Interviewer: The target is a cysteine-rich CPCC domain-containing protein, with this sequence: MREQRDGARATCPCCAYPTINGRAACEICALCGWEDDGQDDPEFAPGALRDPDAVAGGPNHDYSLTEARENYAAYTTMYRPTDRDFEHERAQSNVKRAIAAAYDRSVEGDATFAEADAEARALMDDLE

The starting design is a 64-residue minibinder: QLSDEHIFEQVVRIAKRSSHRERAVERAERFLKVNNVDDPDLKREAFELLEEAIKRVERKRARQ

A model of the two together, with the target as the first chain:
Amino acid sequence: MREQRDGARATCPCCAYPTINGRAACEICALCGWEDDGQDDPEFAPGALRDPDAVAGGPNHDYSLTEARENYAAYTTMYRPTDRDFEHERAQSNVKRAIAAAYDRSVEGDATFAEADAEARALMDDLE
Amino acid sequence: QLSDEHIFEQVVRIAKRSSHRERAVERAERFLKVNNVDDPDLKREAFELLEEAIKRVERKRARQ
Repeated sequence: MREQRDGARATCPCCAYPTINGRAACEICALCGWEDDGQDDPEFAPGALRDPDAVAGGPNHDYSLTEARENYAAYTTMYRPTDRDFEHERAQSNVKRAIAAAYDRSVEGDATFAEADAEARALMDDLE
Repeated sequence: QLSDEHIFEQVVRIAKRSSHRERAVERAERFLKVNNVDDPDLKREAFELLEEAIKRVERKRARQ
């Protein structure tokens, strides 16, 4: 679900957190690693309806959004265990959970979005 | 149109989130192209920042 901005954020289609600043700008989600080229959204990928099972061959190479979502749920990264990026991204899981928890507090009403986003962005600086 | 600050922030993030230099360069080139960053001075500054960030990341990883 698209997060309403309080600081011009958009929701990553893979992890569903407000980690990017706009859709289809090839920003890389700090949590899951998905590079948002808009491949999941007909508005941004004219000429065909795309489904989350499709593999578009763009910046996310041979990943579908469905597979990326499954990997994020299992490993806190969009990547397969066999991917060159997996171990590096997997090693960051504790920081990534803290980022997600910061945003979750806003959803739960325990913090404002501005407070959660500031905390999450500071934690993103700890990612390596 | 993206601000210079936003562009520089994203370029640093690309360096930090890429497992190797070639990946970081590819991602930065795509990011700048998709966002219509055409000013040659701004592009030069972005790539200088990218290189500086990549080197910093590489040094940090070499210590670990």

Where do they meet?

Designer: The site includes target strand residues C26, E27, I28 and E35, loop residues such as A25, H61 and Y79, and helix residues D85, H88 and E89. All three binder helices reach it. Every structure and outcome here is a model's prediction, plausible but not checked by measurement.

Interviewer: Each trial alters the incumbent, the best binder so far. What does R27→L do in helix 2?

Designer: It is predicted to weaken binding sharply. Binder R27 lies against target I28, forms a salt bridge with target E35 and hydrogen-bonds to target Y79. With leucine, the model finds no reliable placement for the binder, probably because a hydrocarbon side chain cannot replace those polar links.

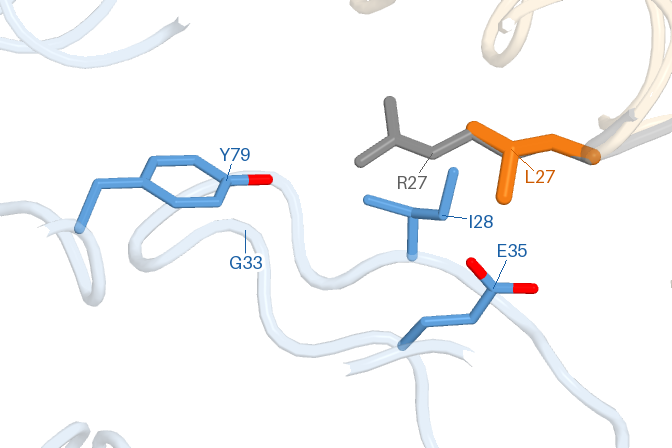
R27→L near target I28, E35 and Y79, with the old side chain gray, the new one orange and target residues blue. These views use one predicted model apiece and draw its polar contacts as dashes; the text counts only contacts that most of the models share.

Interviewer: And K16→L, in helix 1?

Designer: That design is far less likely to bind, by the model. The lysine donates a hydrogen bond to the backbone of target D125, and with leucine the docking becomes uncertain. The position may need a polar side chain, though one bond hardly explains so large a loss.

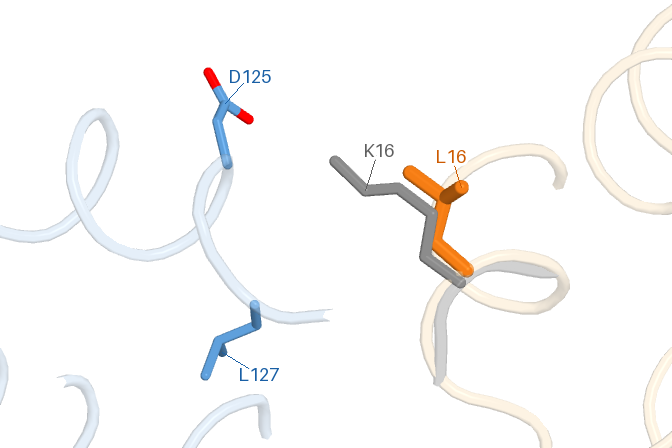
K16→L beside target D125 and L127.

Interviewer: What about R27→W?

Designer: It underperforms badly in silico. No dependable complex emerges. Tryptophan offers bulk and a hydrogen-bond donor but cannot form arginine's salt bridge with target E35, which suggests that charge matters here.

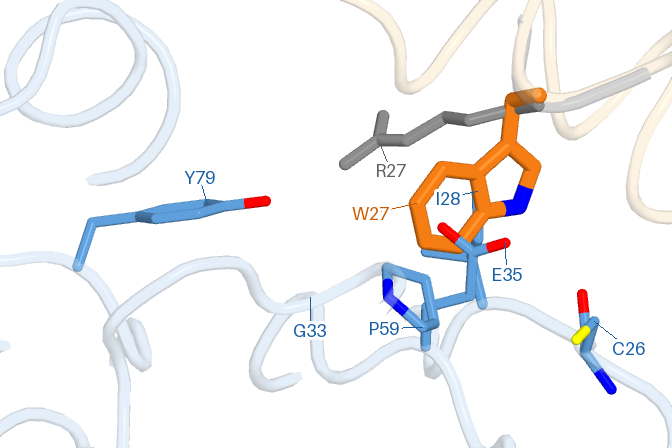
R27→W among target I28, E35, P59 and Y79.

Interviewer: How does S19→K fare, in the loop after helix 1?

Designer: Predicted binding is about the same, so the incumbent stays. Serine's hydrogen bond to target D85 gives way to salt bridges with target D83 and D85, plus a backbone hydrogen bond to target R84. However, lysine sits near that arginine's positive charge, and binder K16 and R17 each lose a bond to the target backbone. The effects may cancel.

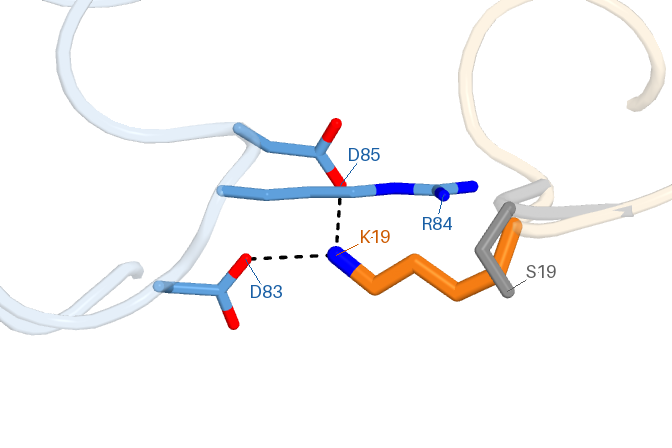
S19→K with target D83, R84 and D85.

Interviewer: What happens with K60→E, in helix 3?

Designer: The swap is expected to hurt. Lysine rests against target E128 in a salt bridge, whereas glutamate leaves the binder without a convincing placement. Repulsion between the acids is a reasonable guess.

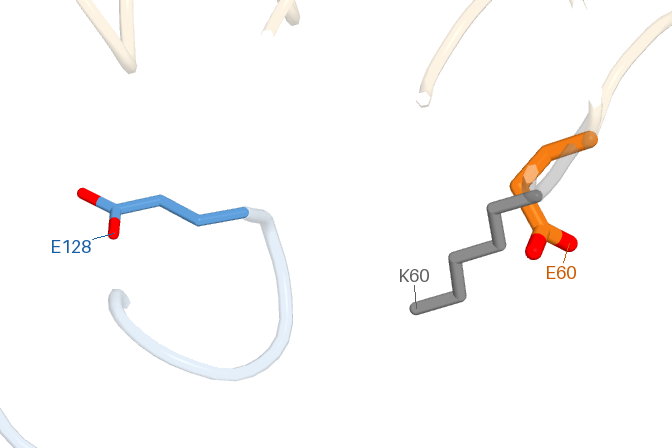
K60→E near target E128.

Interviewer: And R23→E, in helix 2?

Designer: It is predicted to strengthen binding greatly, and this design becomes the incumbent. Arginine's salt bridge with target D85 goes, the binder shifts, and glutamate settles against target H61 with a hydrogen bond. Binder Q10 now bonds to the backbone of target I28, and binder R13 leans on that same residue, while binder K16 lets go of target D125. Histidine can donate a hydrogen bond to a carboxylate, so both the pairing and the new seating may contribute.

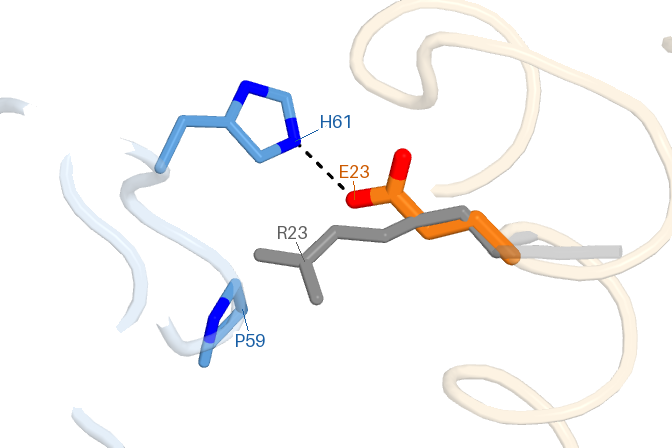
R23→E beside target P59 and H61.

Interviewer: With E23 carried forward, what does K60→R do?

Designer: It makes no real difference in silico and is not kept. In this incumbent, binder K60 has no lasting partner. Arginine reaches target H88, while binder K16 picks up target E128 and binder R61 pairs with target D85. The contacts do not explain why nothing is gained.

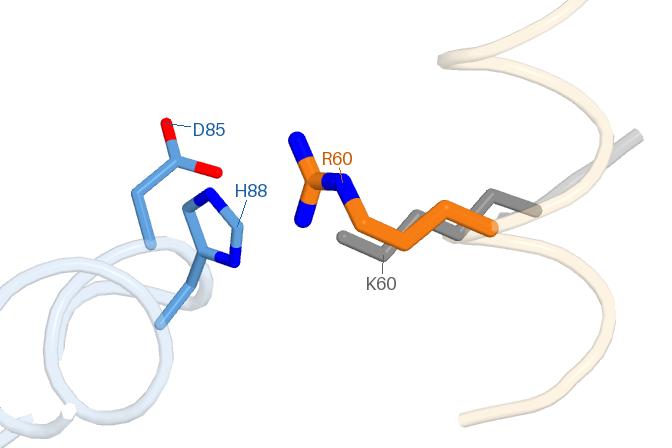
K60→R with target D85 and H88.

Interviewer: What about E23→S?

Designer: That variant is predicted to bind much worse. Serine is probably too short to hold target H61 as glutamate does, and it finds no other steady partner. The earlier gain therefore seems to need glutamate itself, beyond the removal of arginine.

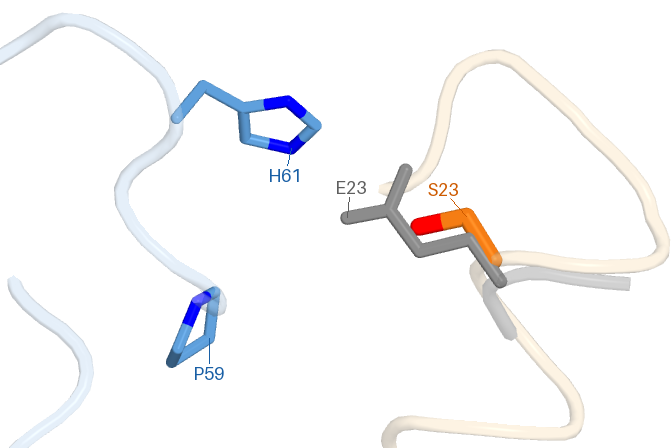
E23→S near target P59 and H61.

Interviewer: And the pair K16→R + E23→S?

Designer: Together they are expected to hurt considerably. Binder R16 lies against target E128, which the lysine only brushed, but binder S23 just grazes target H61, without the hydrogen bond. Since E23→S does similar damage alone, this says little about R16.

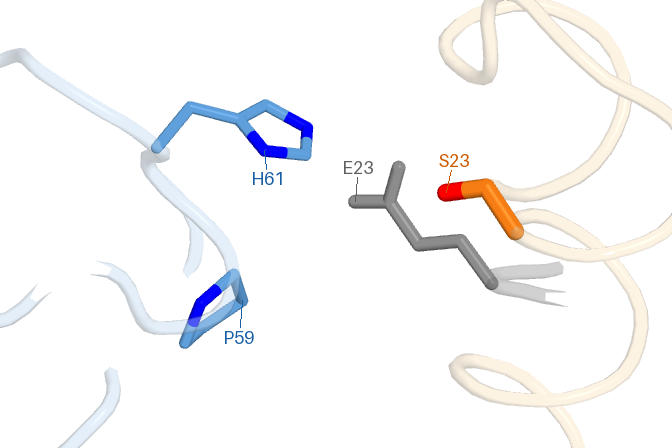
E23→S from the paired swap, with target P59 and H61.

Interviewer: How does R30→E do, in helix 2?

Designer: By the model, it makes the design less likely to bind. Arginine lies along target C26, while glutamate scarcely reaches it. The shorter chain may cover less surface, and its charge may sit poorly near target E35.

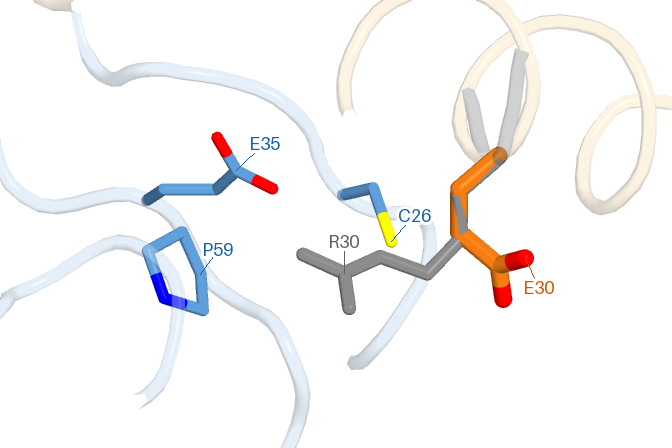
R30→E with target C26, E35 and P59.

Interviewer: What comes of R13→L + R17→Y, in helix 1?

Designer: The pair outperforms the incumbent in silico, and both swaps are carried forward. Leucine keeps arginine's contacts with target I28 and A30, nonpolar residues that should suit it. Tyrosine still touches target I28, trades a salt bridge with target E89 for a hydrogen bond, and spreads onto target G33 and Y79. Fuller coverage of this patch may be the reason, but neither swap can be credited alone.

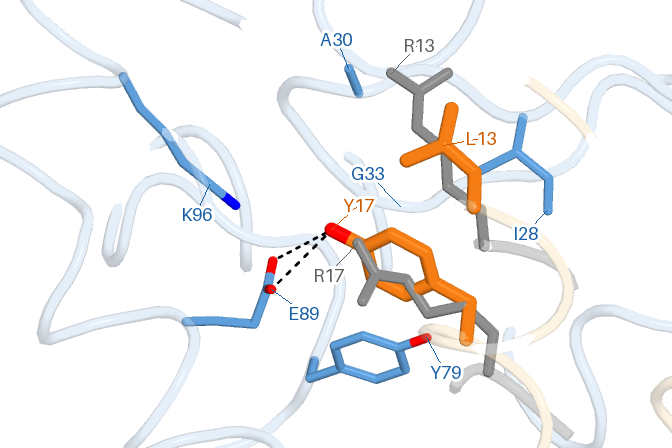
R13→L + R17→Y among target I28, A30, G33, Y79 and E89.

Interviewer: And N35→F, in helix 2?

Designer: Binding is predicted to weaken greatly. Asparagine hydrogen-bonds to the backbone of target A25. Phenylalanine rests on target A25 and E27 but cannot make that bond, and the extra contact apparently does not compensate.

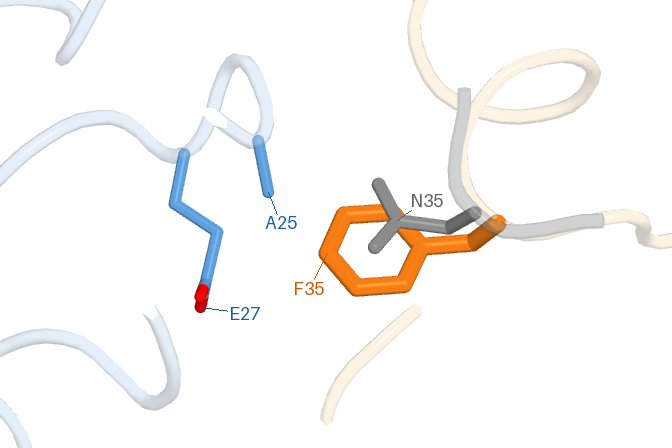
N35→F beside target A25 and E27.

Interviewer: What does Y17→V do?

Designer: It underperforms by a wide margin in silico. Valine only skims target I28, H61 and Y79, and the hydrogen bond to target E89 disappears. Binder R27 gains a bond to the backbone of target P59, but tyrosine's reach and hydroxyl appear to be worth much more.

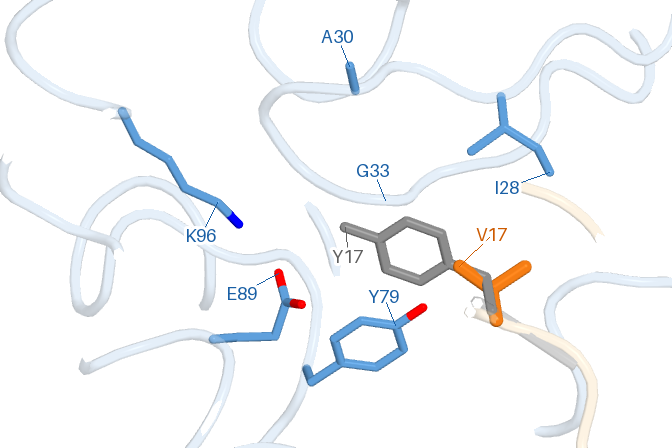
Y17→V with target I28, G33, Y79 and E89.

Interviewer: What about S18→T, in the loop?

Designer: The design is about as likely to bind, by the model, and serine stays. Serine has only a glancing contact with target R84 and threonine has no consistent one, so there is probably little at stake.

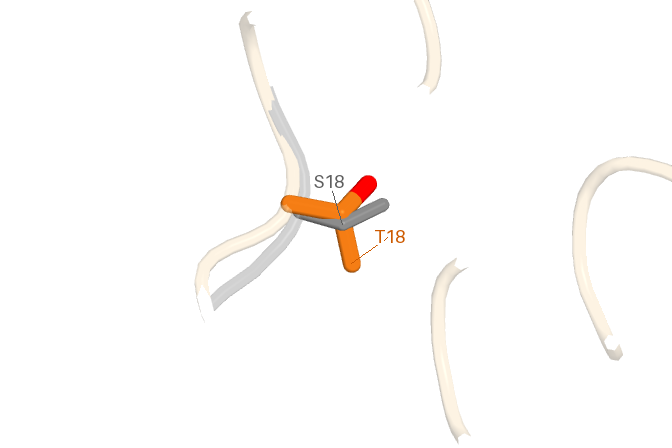
S18→T, with no target residue close enough to draw.

Interviewer: And K16→F?

Designer: It is expected to hurt badly. Here the lysine lies against target E128 and hydrogen-bonds to its backbone. With phenylalanine, as with leucine, the model cannot place the binder reliably, which suggests that this position tolerates nonpolar side chains poorly.

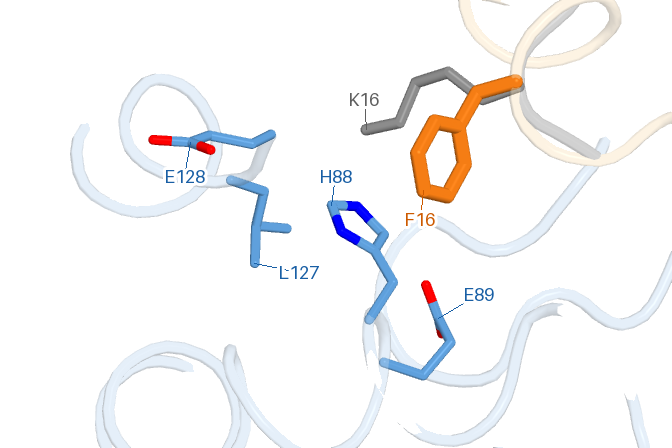
K16→F near target H88, E89, L127 and E128.

Interviewer: How does H6→F fare, in helix 1?

Designer: This variant is predicted to bind far worse. Histidine fits against target N21 and E27 and hydrogen-bonds to both. With phenylalanine the binder shifts, and the ring merely grazes target R9. Histidine's ring nitrogens seem to be what counts.

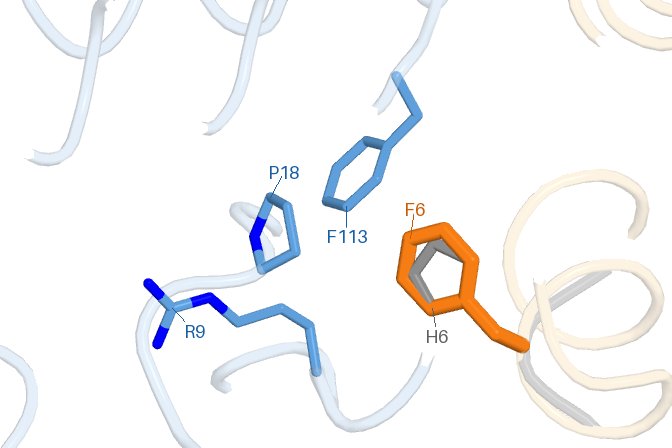
H6→F with target R9, P18 and F113.

Interviewer: What does K60→R do on the current incumbent?

Designer: It is predicted to strengthen binding, and it is kept. Lysine's salt bridge with target E128 is replaced by one with target D85, along with contact with target H88. In the earlier trial, binder R60 touched that histidine without forming a salt bridge, which may explain the difference. A swap's value can depend on the design around it.

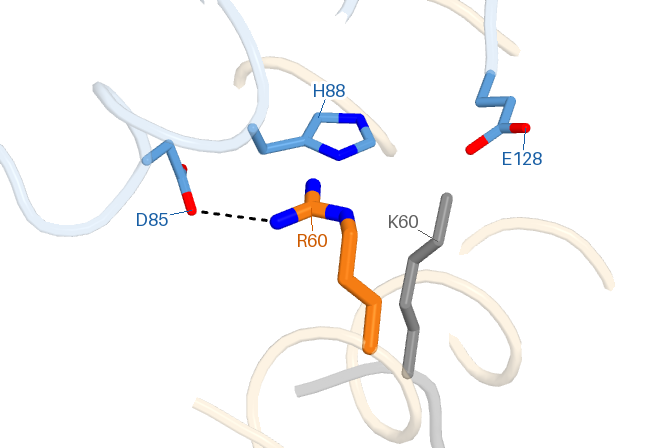
K60→R among target D85, H88 and E128.

Interviewer: Which design is best overall?

Designer: The one carrying R13→L + R17→Y + R23→E + K60→R. Its interface is modelled with confidence, and it is predicted to bind far better than the start. Its sequence is: QLSDEHIFEQVVLIAKYSSHREEAVERAERFLKVNNVDDPDLKREAFELLEEAIKRVERRRARQ

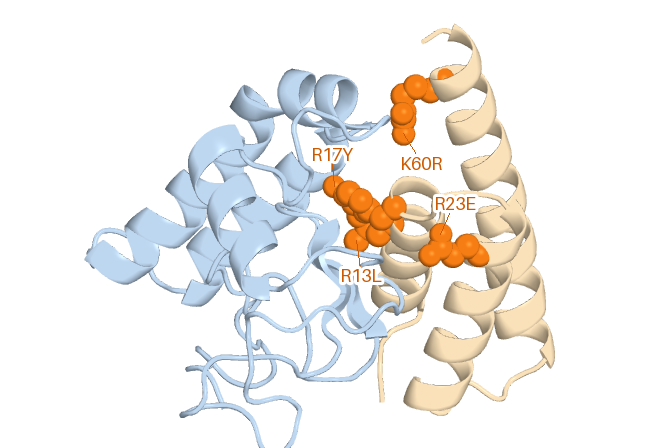
The final complex, with the target pale blue, the binder pale orange and side chains that differ from the start as orange spheres.

Interviewer: So what does this target want from a binder?

Designer: The predictions favor close packing over the target's strand, surrounded by well-matched polar groups. Binder L13, I14 and Y17 cover target I28, with position 17 suited to a large ring that also bonds to target E89. Binder R30, F31 and V34 cover target C26.

Around these, they favor glutamate at binder position 23 for target H61, arginine at 27 for target E35, histidine at 6 for target E27, asparagine at 35 for the backbone of target A25, and lysine at 16 beside target E128. Arginine at 60 is favored when it can reach target D85 as well as H88.

They argue against hydrophobic replacements at binder positions 6, 16, 27 and 35, short side chains at 17 and 23, and glutamate at 30 or 60.